Recognition of an actinomycete phosphoesterase by a minibinder

A loop histidine marks the binding site on this phosphoesterase from Actinomycetes, offering a polar ring on a surface rich in aromatic, aliphatic and proline residues. Its partner is a helical minibinder of 66 residues. All structures and effects on binding are a model's presumably reasonable predictions, not measurements.

Target sequence: MADDSTSAFRAGQTALIVRIPEAEPSVRGWRERLDPSAQAGVPAHITVLFPFLDESRIDTLVHSALADVLGSHQAFDLRFESFGRLPGVLYLVPEPDMQVRQLTEAIADRWPEAPPYGGRFTEIIPHLTIAQGQEGTVLEKIEADLAGSLPFTSHVASVELIVHDGVKWQERASFALGE

Starting binder: MSERERSLEELEELIEQFRDNPEALFEYFFENRKEMSEEEAEFLFEVLFQIFYDLSFYLQRLLRDR

Predicted complex (target, then binder):
């Protein structure tokens, strides 16, 4: 029988993320309470690609290919100065977002067997989620609480491979971007 | 079966209409999920998963709890 409480993440799932440590002082408390990814152990981040290949498919050749692909992209800065909203969701908007999109595209091009949505033509939108599943009044309170923390800048110099162990996400590897 | 094929064609046209405004597509799904067929809801869920891929937990709950 399906277990609704565990449907989001399974053992052996992997993701590629960029960490945004500069967001942690402001968003950590909210994320730990209101974002399932934080509850599952993921620090403040922007997702580059999820799902990536199953853990069992990530051998030394895949690891080396990741290092090569990601190392061919330059490190970059992101500025966070505004919030984005969806029904029930509050997130921070990274600007510019083109370099994150390029990372996603490069990975998806190299491993077409792991494209989200089978490679359909919808663009991805890079974002840093703060809260999901909340009423608008709660989101307004969060926004008011965090307004004085913006703007801030983060330097992105690596992409992290994380793996779900059945309970929590664990960092497995970090891949440096180029200088 | 032919009705299902026409429904899928209509869904692809809908996605096309929203390609420059994915937030509005999310809003469309959120507002209409209770009136959608299971096929339509699953199709839109998969598209939104691609766009907002770290929201999969929330999207799954919205799909399940329609």
């Amino acid at each position: 029988m399906a277990d609704d409480s565990t449907s989001a993440f399974r053992a052996g799932q992997t993701a590629l993320i960029v960490r945004i440590p500069e967001a942690e002082p402001s968003v950590r408390g909210w994320r730990e309470r209101l974002d399932p990814s934080a509850q599952a152990g993921v620090p403040a981040h922007i997702t580059v690609l999820f799902p990536f290949l199953d853990e069992s498919r990530i051998d030394t050749l895949v690891h080396s290919a990741l290092a090569d692909v990601l190392g061919s992209h330059q490190a970059f800065d992101l500025r966070f100065e505004s919030f984005g909203r969806l029904p029930g969701v509050l997130y921070l908007v990274p600007e510019p977002d083109m370099q994150v999109r390029q990372l996603t595209e490069a990975i998806a091009d190299r491993w077409p067997e792991a494209p989200p949505y089978g490679g359909r033509f919808t663009e991805i939108i890079p974002h840093l989620t703060i809260a999901q599943g909340q009423e608008g009044t709660v989101l307004e309170k969060i926004e008011a609480d965090l307004a004085g923390s913006l703007p801030f800048t983060s330097h992105v110099a690596s992409v992290e491979l994380i793996v779900h162990d059945g309970v929590k996400w664990q960092e497995r590897a970090s891949f440096a971007l180029g200088e | 079966m032919s009705e299902r094929e026409r429904s899928l064609e209509e869904l692809e046209e809908l996605i096309e209409q929203f390609r420059d405004n994915p937030e509005a597509l999310f809003e469309y799904f959120f507002e209409n999920r209770k009136e959608m067929s299971e096929e339509e809801a699953e199709f839109l869920f998969e598209v939104l998963f691609q766009i907002f891929y770290d929201l999969s937990f929330y999207l799954q709950r919205l799909l399940r709890d329609r």

At the start, the binder's F52 and D54 lie against that histidine, the target's H127. Each round edits the best binder so far, called the baseline.

Round 1. Y58L/R64H is predicted to be strongly deleterious. In the baseline, Y58 hydrogen-bonds to the backbone of target P87 and rests against V89, Q132 and G133, while R64 forms a salt bridge with target D4. Leucine has no hydroxyl and histidine is mostly uncharged, so either edit could explain why the variant cannot be placed reliably.

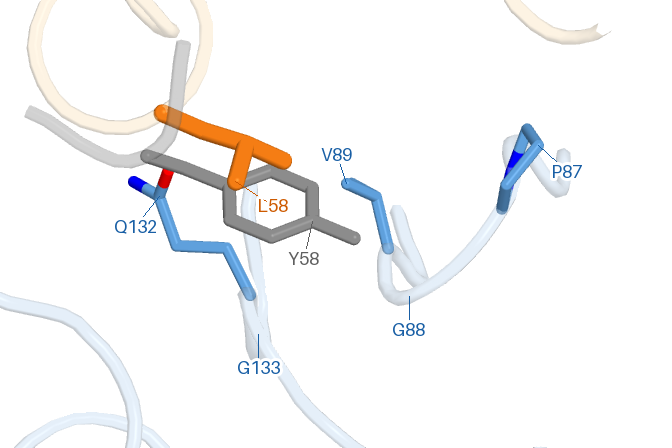
Y58L, with the old side chain in gray, the new in orange, and target residues including P87, V89 and Q132 in blue. Throughout, dashed lines are the polar contacts of just the one model drawn; the text follows the consensus of the predictions, so the two can differ.

Round 2. F43Y/Q50D/I51P/Y53F comes out far behind in the prediction, without a dependable binding mode. Q50 ordinarily meets target P116 and Y117, I51 meets target T122 and I125, and Y53 lies along the target's T47–F50 strand. Proline may distort the binder's third helix, but no single edit can be blamed.

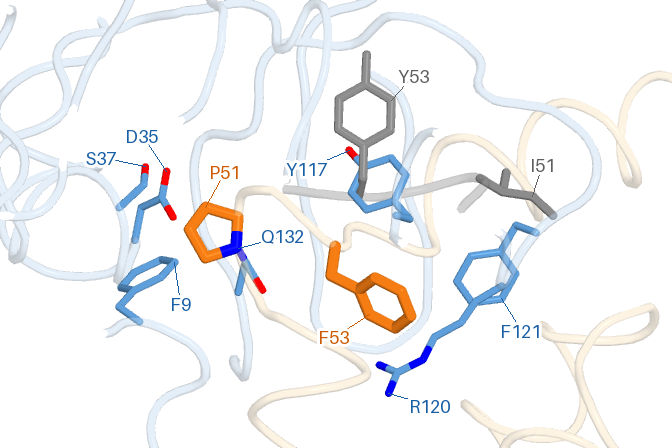
Y53F and I51P, shown with target F9, Y117, R120 and F121.

Round 3. I15Y/E46N/L55H/Y58Q also falls far behind, and its placement is uncertain. L55 and Y58 together cover target V89 and Q132, and more polar replacements may suit the valine poorly. The contacts of I15 with target F121 and of E46 with target Y117 are also at stake.

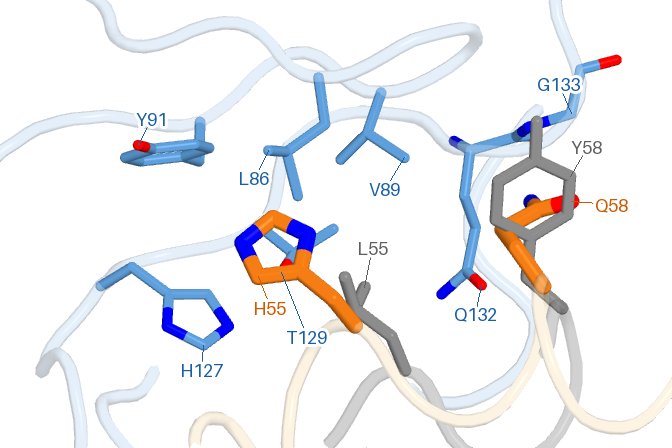
Y58Q and L55H laid onto the earlier pose, with target V89, H127 and Q132.

Round 4. Y53F alone is predicted to be beneficial and becomes the baseline. The tyrosine hydrogen-bonds to the backbone of target V48. Phenylalanine gives up that bond and, as the binder shifts, settles among target F9, A15, T47, F50 and W169. This largely nonpolar pocket plausibly suits a ring with no hydroxyl to bury. Binder R19 also gains hydrogen bonds to target T122.

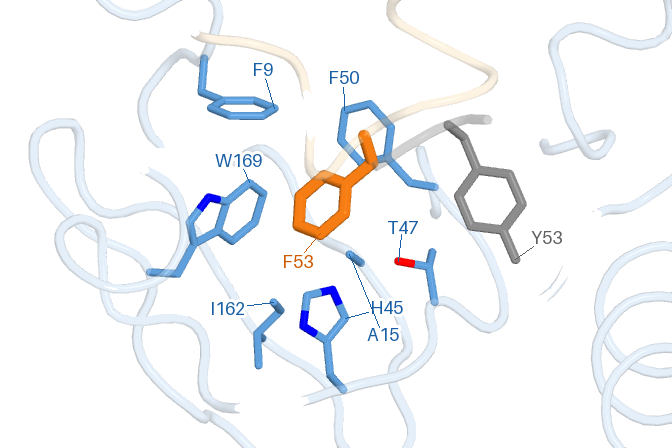
Y53F among target F9, A15, T47, F50 and W169.

Round 5. I51A is neutral in the prediction and is not kept. Alanine still touches target Y117 and F121, as isoleucine does, suggesting that the extra bulk adds little in this pose.

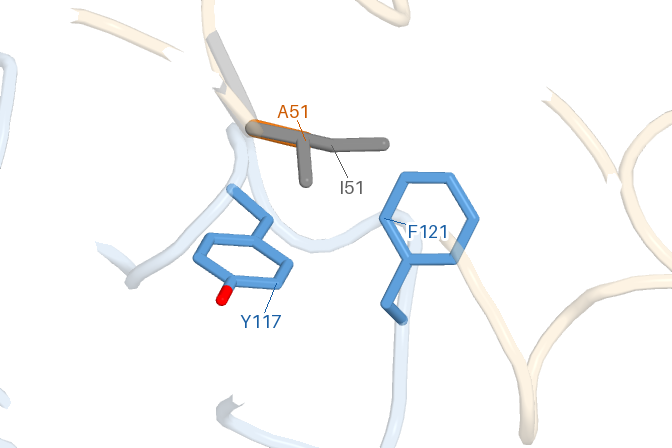
I51A beside target Y117 and F121.

Round 6. F53I is predicted to be strongly deleterious. The binder shifts, residue 53 leaves the pocket for target L49, F50 and I124, and R19 loses its bonds to target T122. Hydrophobicity alone appears insufficient, perhaps because a short, β-branched side chain has an unsuitable shape here.

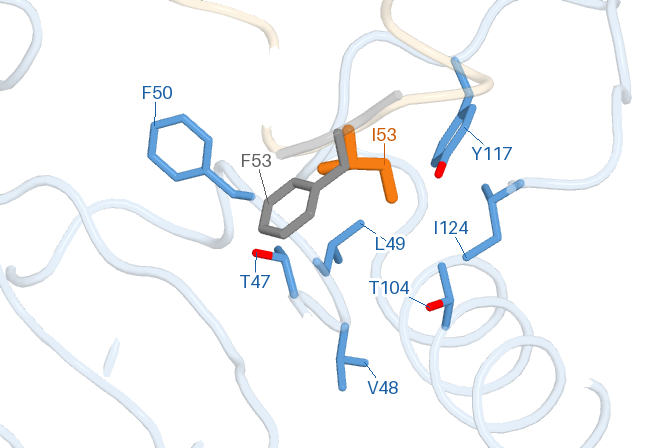
F53I, with the old binder laid onto the new pose, near target L49, F50 and I124.

Round 7. E12D/F30Y comes out level with the baseline, which stands. Aspartate preserves the salt bridge to target R120, and tyrosine still leans on target P87. Each edit retains the feature that probably matters, a charge in one case and a ring in the other.

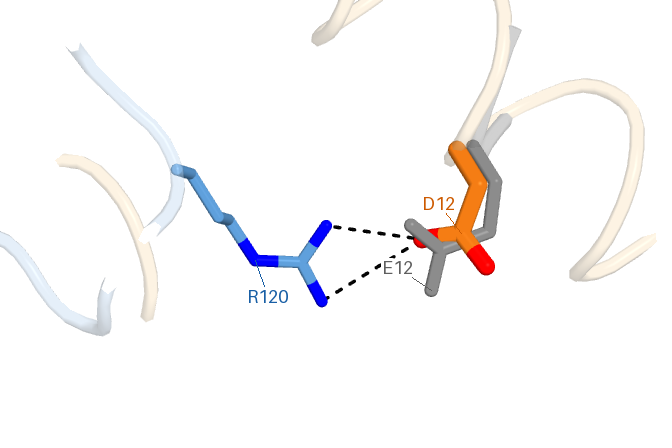
E12D with target R120.

Round 8. With F30H/D54L, the design drops far behind and has no reliable pose. In the baseline, D54 hydrogen-bonds to target H127 and T129, which a leucine side chain cannot do. Histidine also brings a more polar ring to the position facing target P87, so both edits may contribute.

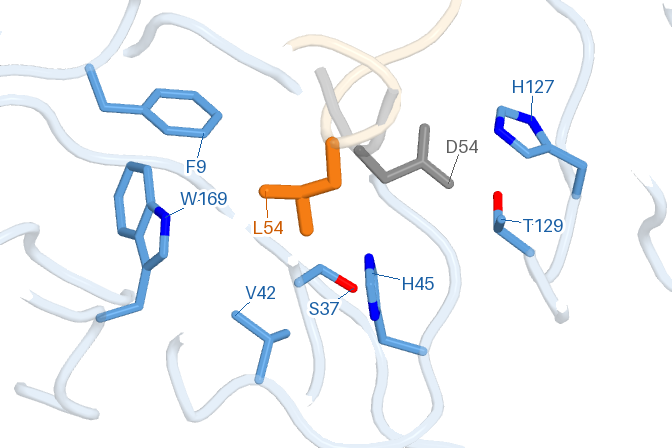
D54L with target H45, H127 and T129.

Round 9. R19H/R64L is predicted to be deleterious. H19 keeps the backbone-to-backbone bond with target T122 but loses the other hydrogen bond to that residue. L64 makes no lasting contact, and the missing salt bridge to target D4 is a plausible cost, though it is not tested alone.

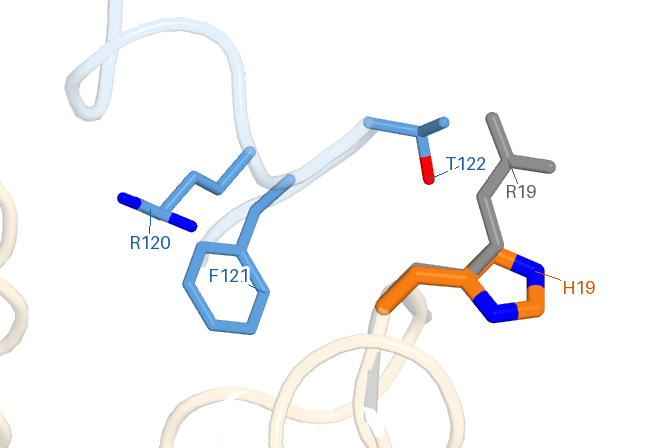
R19H beside target R120, F121 and T122.

Round 10. F30Y/Q50N comes out ahead in the prediction, and both edits are carried forward. Y30 stays on target P87. The shorter N50 loses glutamine's bond to the backbone of target G118 and only grazes the surface, while binder D20 and E23 gain hydrogen bonds to target T122 and the I125 backbone, respectively. Since F30Y is part of a neutral pair in round 7, Q50N is the likelier contributor, perhaps by letting the binder settle differently.

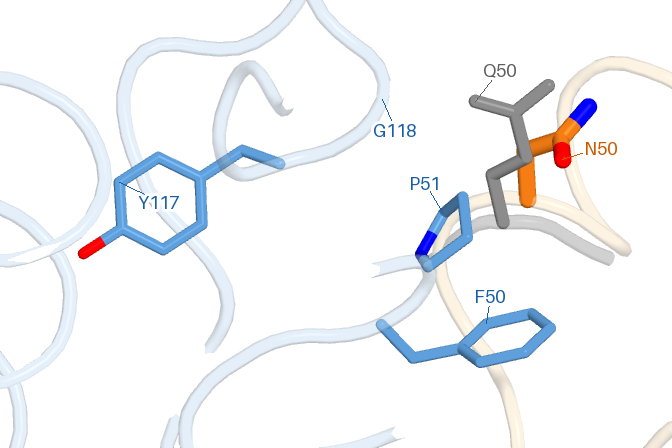
Q50N with target F50, P51, Y117 and G118.

Round 11. E23P is strongly deleterious in the prediction. Proline still touches target L86 and I125, but the hydrogen bond to the I125 backbone disappears, and the binder's P22 loses target E123 and I124. A second consecutive proline may distort the start of the second helix, which could matter more than the lost bond.

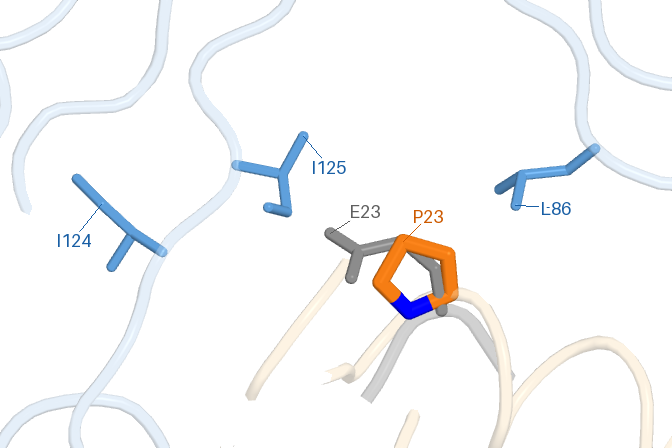
E23P near target L86, I124 and I125.

Round 12. D20R/E23I/L55Q/R61S comes out behind. Q55 adds hydrogen bonds to target H127 and T129, but the other edits remove those to target T122 and the backbones of I125 and G133. The new polar contacts apparently do not offset the combined losses.

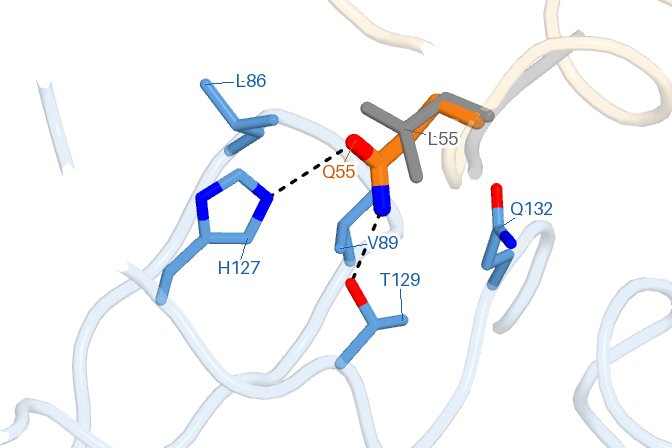
L55Q among target V89, H127, T129 and Q132.

Round 13. The prediction puts F18W/L25I/F43Y/F52A far behind. Residue 25 stays against target F121, and the other three positions have only marginal contacts to begin with, so direct contacts explain little. Changing this much hydrophobic bulk, including the loss of the F52 ring, may disturb the binder's own packing.

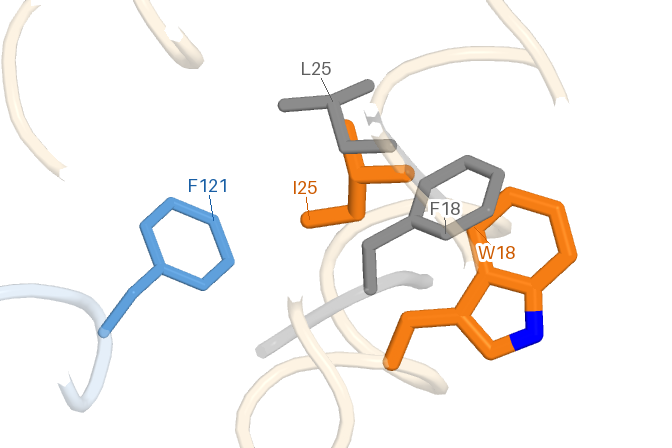
L25I and F18W with target F121.

Round 14. E12A/F53M is predicted to be strongly deleterious, and no trustworthy pose emerges. The pair removes both the charge that pairs with target R120 and the ring lodged among target F9, F50 and W169. Their separate effects cannot be told apart.

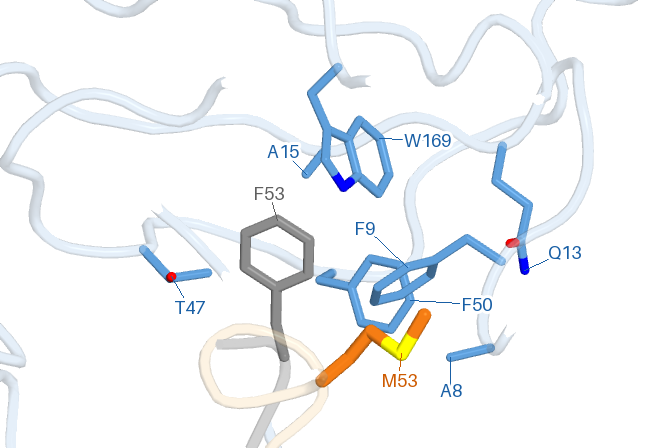
F53M laid onto the earlier pose, with target F9, T47, F50 and W169.

Round 15. L25I/V47I trails the baseline in the prediction. Residue 25 still meets target F121, and residue 47 still meets target R120 and F121. The unchanged contacts leave the decline unexplained.

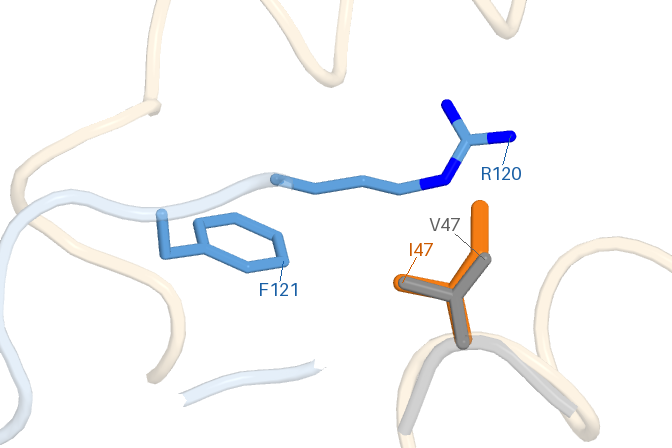
V47I beside target R120 and F121.

Round 16. F26M/Y30H comes out far behind and cannot be positioned with confidence. In the baseline, F26 covers target L86 and P87, and Y30 joins it on P87. Aromatic faces pack well against proline, and a flexible chain paired with a smaller, polar ring probably covers this patch less well.

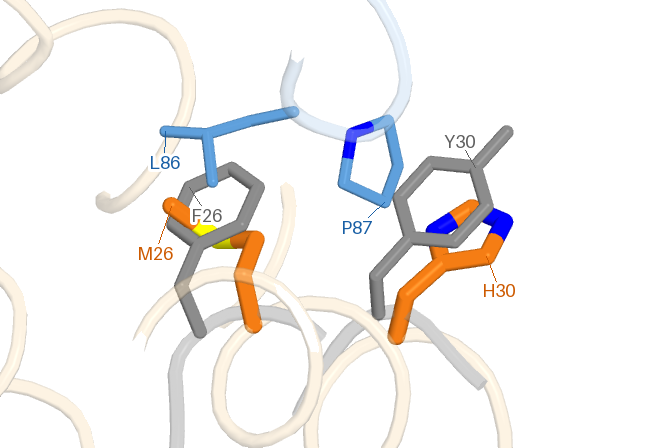
F26M and Y30H with target L86 and P87.

Round 17. F18Y/E23A/F53M/S56G is predicted to be beneficial and becomes the baseline. The binder shifts, and M53 lies along target T47, V48, L49 and I124, near where the original tyrosine sits. Y18 and G56 make no lasting contact, and A23 only brushes target L86. The bonds to target T122 go, while binder F45 and E46 gain target Y117. Given round 14, methionine's value seems to depend on its companions. Glycine may loosen the nearby backbone, but no edit is isolated.

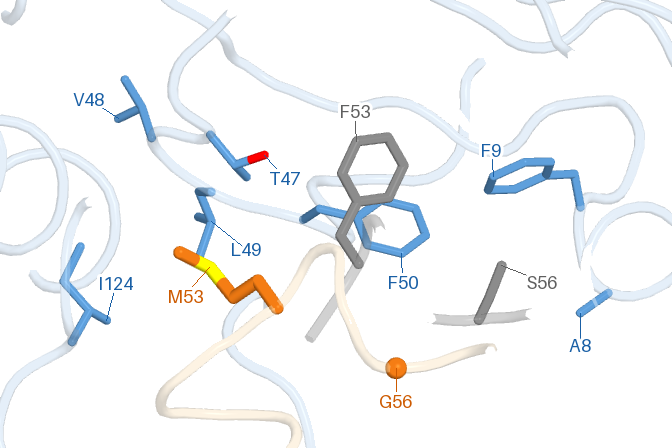
F53M and S56G with target F9, T47, V48, L49 and I124.

The best design is that of round 17, which carries F18Y/E23A/F30Y/Q50N/Y53M/S56G relative to the start. It comes out far ahead of the starting binder, with a confidently predicted interface.

Final binder: MSERERSLEELEELIEQYRDNPAALFEYFYENRKEMSEEEAEFLFEVLFNIFMDLGFYLQRLLRDR

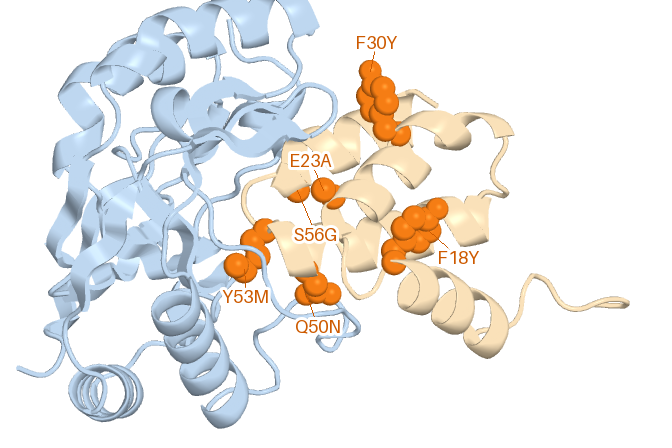
The final complex, with the target in pale blue, the binder in pale orange, and side chains that differ from the start as orange spheres.

Against this target, the predictions favor a nonpolar side chain at binder position 53 beside a hydrogen-bonding aspartate at 54, which meets target H127 and T129. Phenylalanine at 53 suits the target pocket lined by F9 and W169, while methionine, with suitable accompanying edits, lies along the T47–L49 strand. Around this center, the favored designs keep aromatic rings at 26 and 30 for target P87, F52 for target L86 and I125, and L55 and Y58 for target V89 and Q132. V47, N50 and I51 cover target F121, and R64 pairs with target D4. Much of this pattern rests on grouped edits and is correspondingly tentative.

The clearest things to avoid are isoleucine at 53 and proline at 23, each strongly deleterious alone in the prediction. The predictions also disfavor combinations that replace the rings at 26, 30, 52 or 58 with smaller side chains, or that remove the charge at 54 or 64.